The starting design is a 71-residue minibinder set against a GNAT family acetyltransferase from Cytobacillus. One of its strands pairs with a target strand, while its later strands and a loop rest on the neighboring surface. All structures and binding effects described here are computed; none is measured.

The target: MEEIGQAIIYQETYIVIKDKVTVAAFTLLSKQSEWDKHIWGSDISSRSLYIHRLAIIPTYMKKGIGRSILTWIQDNEIDKEYLKLDCVSDNIKLNNFYKYNDFELVGVTDGHSKYQKSIKKN

The starting binder: MSKFEISPGAKSEEEIKIGKRTYVLLRYRDKFLKKNEYLLFLLEGNDAYFIAVSYDFNEIKKVIEKLRKEN

This is the structural model for those sequences.
Amino acid sequence: MEEIGQAIIYQETYIVIKDKVTVAAFTLLSKQSEWDKHIWGSDISSRSLYIHRLAIIPTYMKKGIGRSILTWIQDNEIDKEYLKLDCVSDNIKLNNFYKYNDFELVGVTDGHSKYQKSIKKN
Amino acid sequence: MSKFEISPGAKSEEEIKIGKRTYVLLRYRDKFLKKNEYLLFLLEGNDAYFIAVSYDFNEIKKVIEKLRKEN
């Protein structure tokens, strides 16, 4: 086992750098924000990691940055069992992006599609 | 994941409301250049859209002023 996974720090906004240029940002929450409680209902289990505010520079949208971010999160999360997020239901590209990355659409609340994915552990 | 670096540690966040839209200004410390970098995003619920990035805060202020004039 040559590579050691990095534990995810919760309630942090991450910056993604490629070729010395910032290309993306995202926020990871280990507890529901007030928005998450509105969209998902209260979750007392604390088994989910919530992805917030994932933004990618447009010229990098079709170059696998989004998938690499999702893969990094899944590879480095050691405690949480699910990834959860939501996006505007009318945003075709975002909805397809999450579907293509094996997220399950579990409902629509307040015009937002809710997605979850089980985090597989080694 | 060897092609890019993912780093925690945004130093501050500020919400900026212009018209009916909400933006977020992030400040991040670039450890390699030893400079603050500023990122401006448009928020739409939990969705975020990249507007500008710069190491020069004055450039970010110009973008914000332009957005205010256009809205």

Binder E5, S7 and G9 form backbone hydrogen bonds with target I17, I15 and T13, while binder I6 sits in a largely aromatic patch. Further along, binder F41 and F50 cover nonpolar side chains, and binder N46 reaches into a polar site around target H52 and D86. Each new design is made from the best design so far and compared with it, and only mutations that improve on it carry forward.

Is E37L+Y49F a downgrade from the start, where binder E37 hydrogen-bonds to target T22 and binder Y49 to target N91? Yes, a predicted downgrade. The leucine still rests on T22 and the phenylalanine grazes target A55 and N91, but neither side chain can hydrogen-bond. That may be the cost, though the bonds around binder N46 also rearrange.

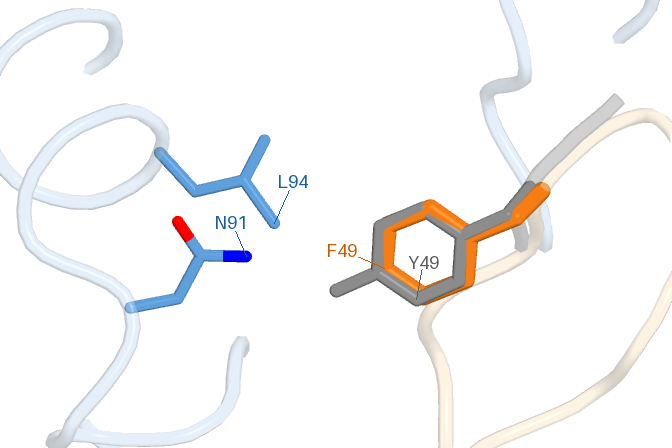
Y49F near target N91 and L94, with the old side chain gray, the new one orange and target residues blue. Only one of the repeated predictions is pictured each time, with dashes for its possible hydrogen bonds; the description keeps to bonds found in a majority of the models.

Binder V24 only brushes target R53, while binder F50 lies against target I56 and I57. Is there any binding benefit from V24L+F50L? None: it is predicted to be a large liability. No reliable bound arrangement emerges. Leucine may cover the two isoleucines less well than a broad ring does, but either mutation could be responsible.

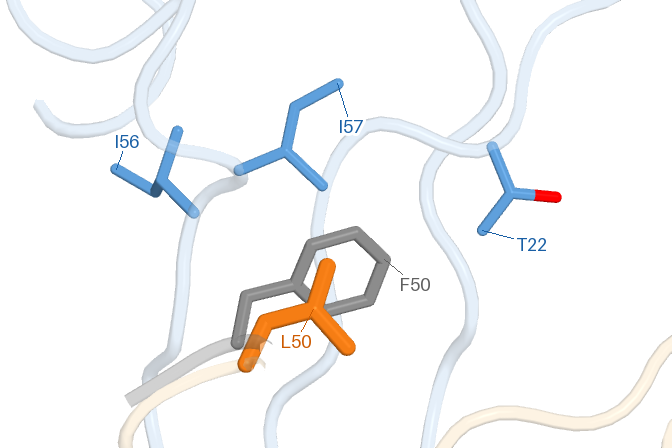
F50L with target T22, I56 and I57.

Binder I6 nestles among target Y14, V16, F26 and W72. Binder D47 touches target C87 and L94 and hydrogen-bonds to the backbone of V88. Can you order I6M+D47I without worrying about losing binding? No, predicted binding drops sharply. The binder cannot be placed with confidence, perhaps because methionine fits the patch differently, or because isoleucine cannot replace the aspartate's hydrogen bond.

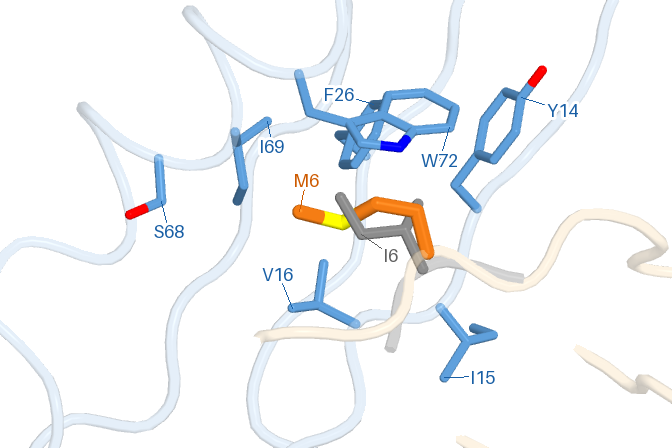
I6M among target Y14, V16, F26, W72 and their neighbors.

Does Y49F alone, which removes the hydroxyl that bonds to target N91, strengthen binding? No, computed binding stays about the same. The ring keeps only faint contact with target A55 and N91, so the bond appears dispensable. The earlier loss with E37L+Y49F therefore points toward E37L, or toward the combination.

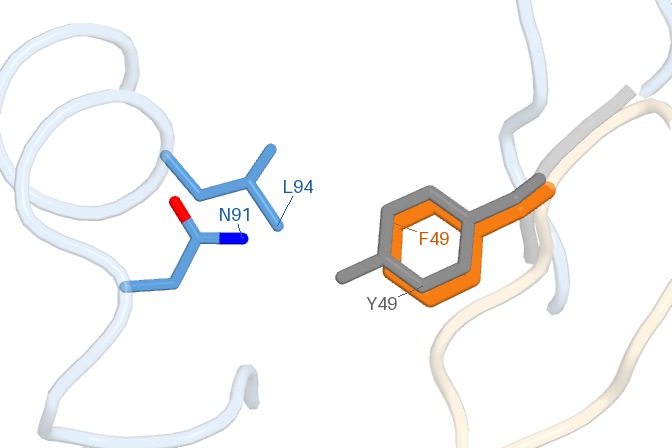
Y49F beside target N91 and L94.

Binder K3 makes only glancing contact with target K18. What happens to binding with K3R? It is predicted to stay put. The arginine sits close to K18, a like charge, and exchanging one positive side chain for another probably offers nothing new.

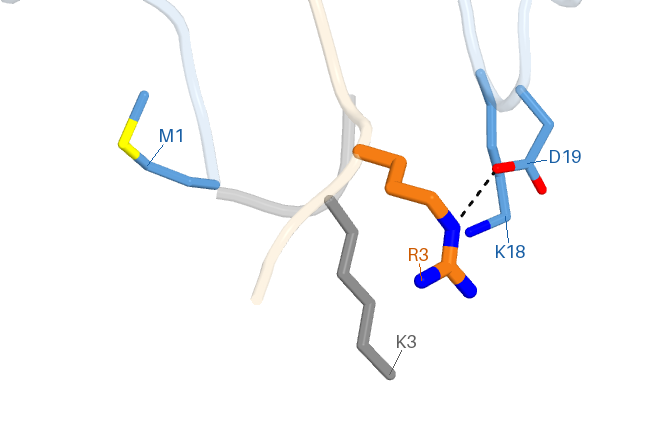
K3R near target M1, K18 and D19.

Does M1W, which replaces a methionine resting on target S68 and W72, weaken binding? No, modelled binding looks unaffected. The tryptophan finds no lasting contact, suggesting that this end of the chain contributes little.

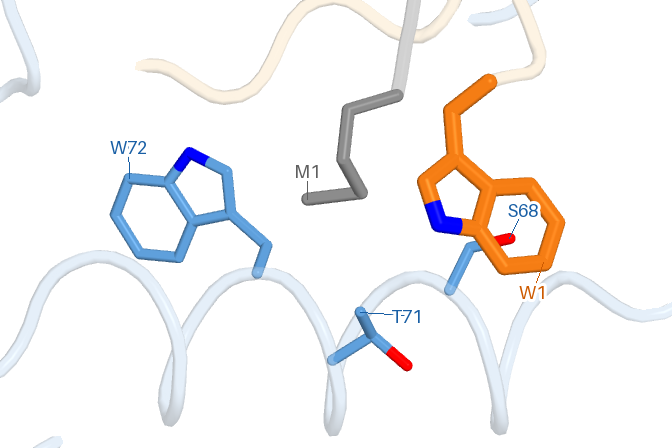
M1W with target S68, T71 and W72.

Binder N46 fits against target W35, H52 and D86, hydrogen-bonding to the last two and to the backbone of I51 and R53. Should E37L+N46Y, which also replaces the glutamate bonded to target T22, count as a downgrade? Yes, a large one in the prediction. No trustworthy complex results. Tyrosine may be too bulky for the polar site, though E37L is also suspect.

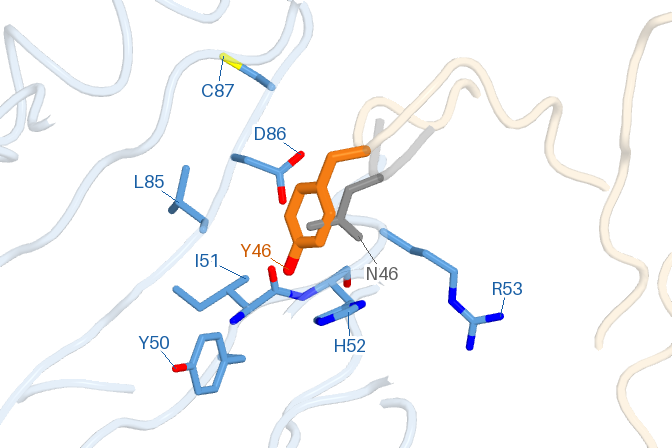
N46Y laid onto the earlier design's pose, with target residues including I51, H52, R53 and D86.

Does binding benefit from N46M, a lone mutation of that same well-connected asparagine? No, it is a predicted liability. Methionine still touches target W35 and H52, but the position's hydrogen bonds vanish, and binder D47 loses contact with target C87. The site seems to need a polar partner, a role that nonpolar bulk cannot fill.

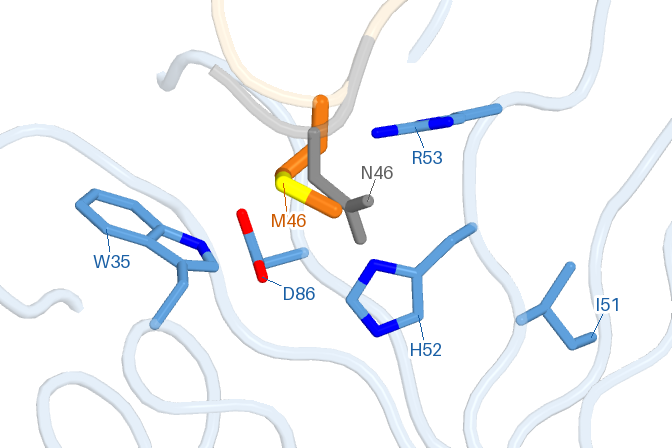
N46M among target W35, I51, H52, R53 and D86.

Binder E13 hydrogen-bonds to target T13 and forms a salt bridge with target R53, while binder Y49 bonds to target N91. Is E13T+Y49L safe to order? No, binding is expected to drop. Both new side chains only skim the target, and binder G9 and A10 lose their hold on target T13, although binder L26 gains contact with target I15. Looser strand pairing may contribute, but neither mutation can be singled out.

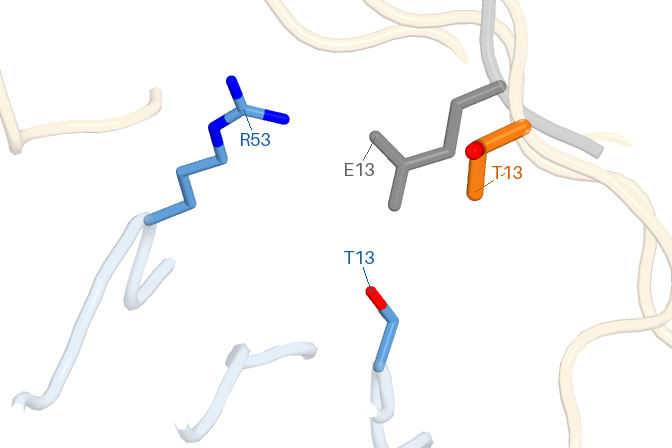
E13T near target T13 and R53.

Binder A52 has no lasting target contact, and binder V53 just reaches target T22. Does A52S+V53I strengthen binding? Yes, it strengthens predicted binding, and both mutations carry forward into the best design so far. The serine still has no steady partner, while the isoleucine settles against target T22 and I57. Its extra carbon plausibly fills a gap, although the two mutations are not tested separately.

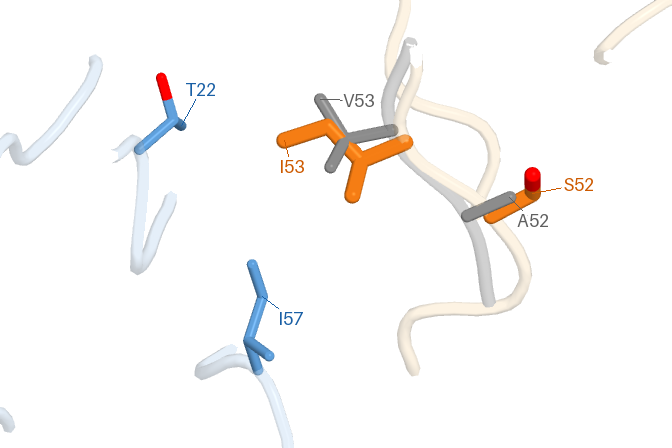
V53I and A52S with target T22 and I57.

Binder F4 now leans on target K18 and S68, and binder N46 bonds to target H52 and nearby backbone. What happens with F4D+N46L? Computed binding decreases greatly. The aspartate makes no steady contact, the leucine touches only target D86, and binder D47 loses its grip on target C87 and V88. Losing ring packing at one site and hydrogen bonds at another probably adds up.

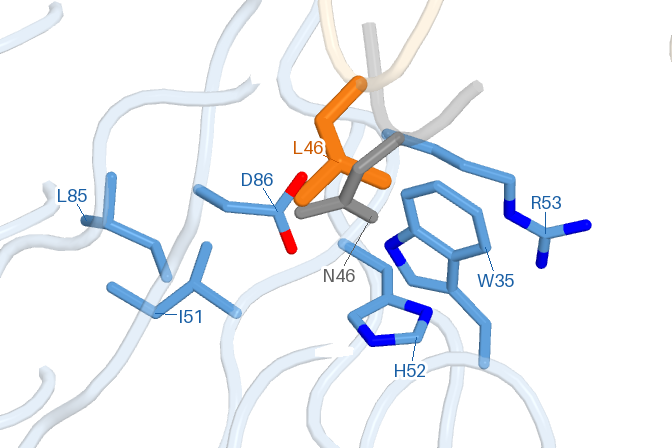
N46L surrounded by target W35, I51, H52, R53, L85 and D86.

Binder E44 lightly touches target V88 and H112, and binder A48 sits against target R53. Does E44F+A48I weaken binding? Yes, severely, according to the prediction. The binder's placement becomes uncertain, leaving no contacts to interpret. Crowding by the larger side chains on either side of the N46 loop is one possibility.

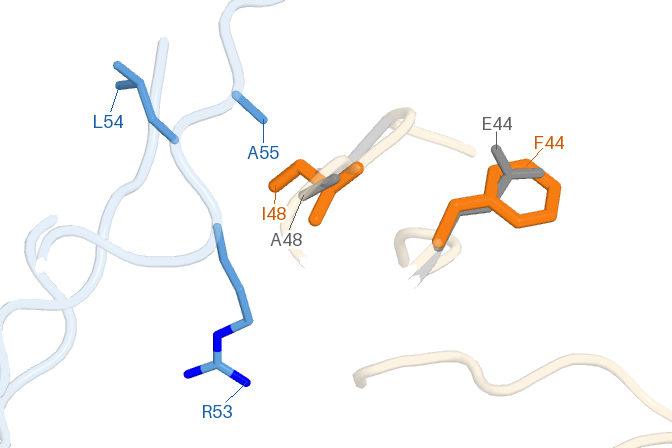
A48I and E44F with target R53, L54 and A55.

Binder M1 by now has no steady contact, while binder E13 still engages target T13 and R53. Is M1L+E13D a step down from the best design so far? Yes, a large predicted step down. The leucine meets target S68, and the shorter aspartate keeps the salt bridge but not the bond to T13. Binder N46 also loses a bond to the backbone of target D86. These modest changes do not explain so large a loss.

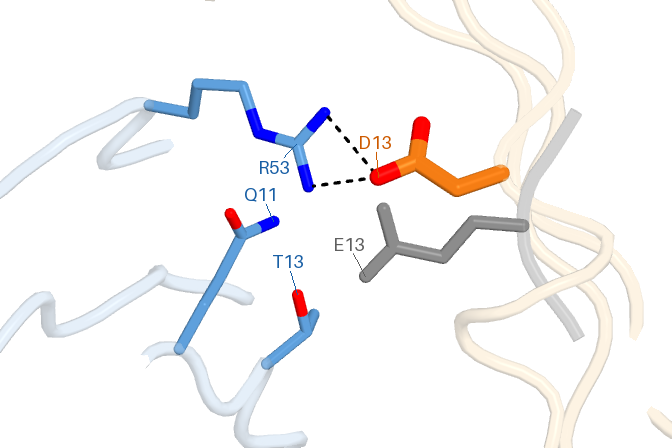
E13D near target Q11, T13 and R53.

Is there any benefit from S12T, at a binder strand position with no lasting target contact? Yes, a predicted benefit, so it joins A52S+V53I. The threonine has no steady contact either, but binder A10 gains a backbone bond with target T13 and packing against I15, and binder Y28 reaches target I17. Binder E13 loses both its interactions, so they appear not to be essential. Threonine favors strand conformations and may act indirectly, by adjusting the local backbone.

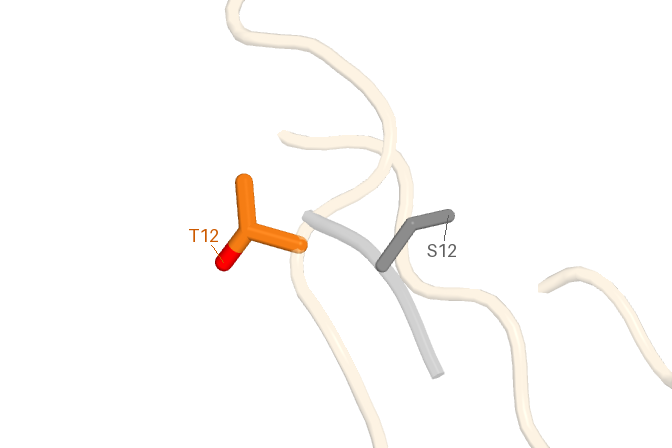
S12T, with the old binder laid onto the new pose and no target residue close enough to draw.

Binder E15 grazes target R53, and binder E37 retains its hydrogen bond to target T22. Can you order E15I+E37M without risking binding? No, the prediction is a drop. The isoleucine finds no steady partner, and the methionine touches T22 without bonding to it. Every design with a nonpolar residue at binder position 37 has fared worse, which suggests that the bond matters, though each carries a second mutation.

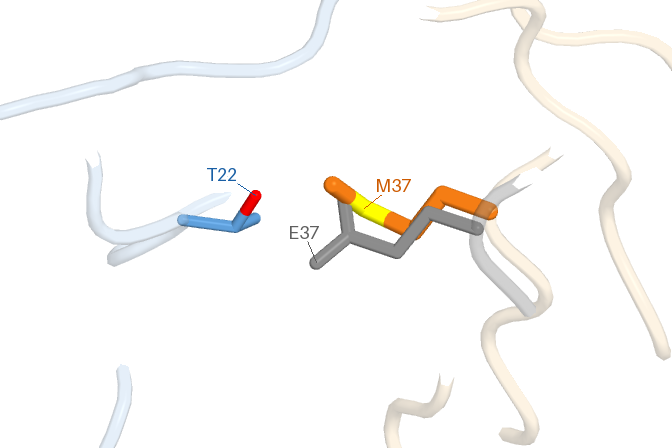
E37M beside target T22.

Binder S7 pairs with target I15 through its backbone. Does S7V strengthen binding? No, modelled binding is about the same, so serine stays. Valine preserves the pairing and adds side-chain contact with I15, suggesting that the backbone does the useful work here.

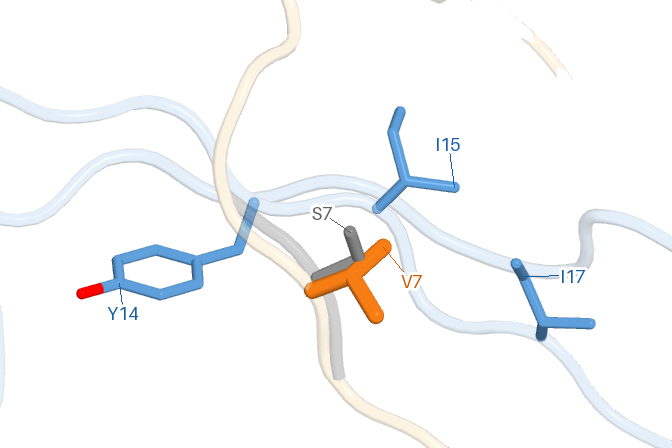
S7V alongside target Y14, I15 and I17.

Binder F4 currently rests on target V16 and S68, and binder N46 holds its network with target I51, H52, R53 and D86. What happens to binding with F4Y+N46S? Predicted binding increases, and both mutations join the best design so far. Tyrosine keeps the ring's contacts and adds target K18. Serine hydrogen-bonds to target W35, D86 and H112, while binder D47 gains a bond to target N91 and binder K11 a salt bridge with target E12. A small polar residue can apparently build an alternative network where methionine and leucine cannot, but the credit may belong to either mutation.

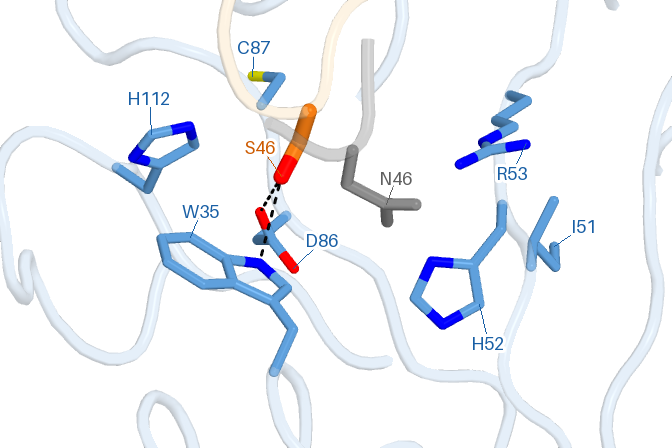
N46S among target W35, H52, R53, D86, H112 and their neighbors.

Does I6K, which replaces the isoleucine lodged against target Y14, V16, F26 and W72, weaken binding? Yes, predicted binding falls steeply. The lysine keeps contact with Y14 and forms a salt bridge with target E12, but leaves the rest of the patch. The binder shifts, and its E5 loses backbone pairing with target I17. A new charge pair seems poor compensation for a hydrophobic anchor.

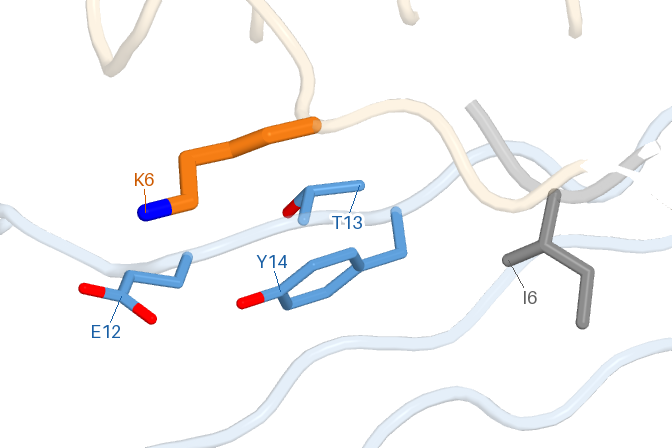
I6K near target E12, T13 and Y14, with the old binder laid onto the new pose.

Binder Y4 lies across target V16, K18 and S68, and binder Y28 against target I15. Should Y4K+Y28R be considered a downgrade? Yes, a large computed downgrade. The lysine retains only K18, while the arginine keeps I15 and bonds to target T22. The binder shifts, and its P8, G9 and A10 each lose a contact. Lost aromatic packing and added positive charge beside K18 are both plausible causes.

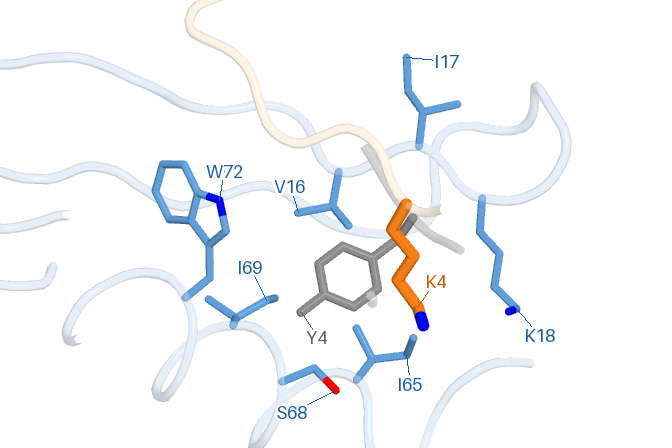
Y4K with target V16, K18, S68, W72 and nearby residues.

The best design overall carries F4Y+S12T+N46S+A52S+V53I. It is predicted to bind far better than the start, with a confidently modelled interface.

Its sequence: MSKYEISPGAKTEEEIKIGKRTYVLLRYRDKFLKKNEYLLFLLEGSDAYFISISYDFNEIKKVIEKLRKEN

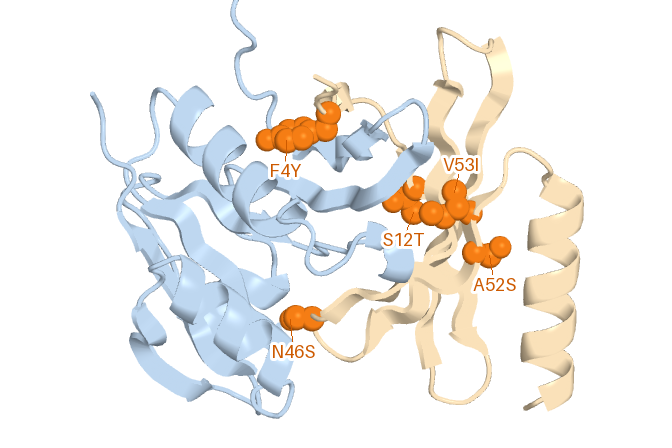
The whole final complex, with the target pale blue, the binder pale orange and side chains that differ from the start as orange spheres.

The predictions favor a binder whose residues 5 to 10 keep their backbone pairing with target T13, I15 and I17. Isoleucine at binder position 6 appears to anchor this stretch against target Y14, V16, F26 and W72, supported by an aromatic ring at position 4 and, indirectly, threonine at 12. At binder position 46 they favor a small hydrogen-bonding side chain facing target D86, with aspartate at 47 reaching the backbone of target V88.

On weaker evidence, drawn from paired mutations, they favor aromatic residues at binder positions 28 and 50, glutamate at 37, a small residue at 48 and isoleucine at 53. Binder positions 1, 3, 7 and 49 tolerate the single mutations tried, without gain. The changes to avoid are charge at position 6 and probably 4, nonpolar or bulky residues at 46, and probably nonpolar residues at 37 or added bulk at 44 and 48.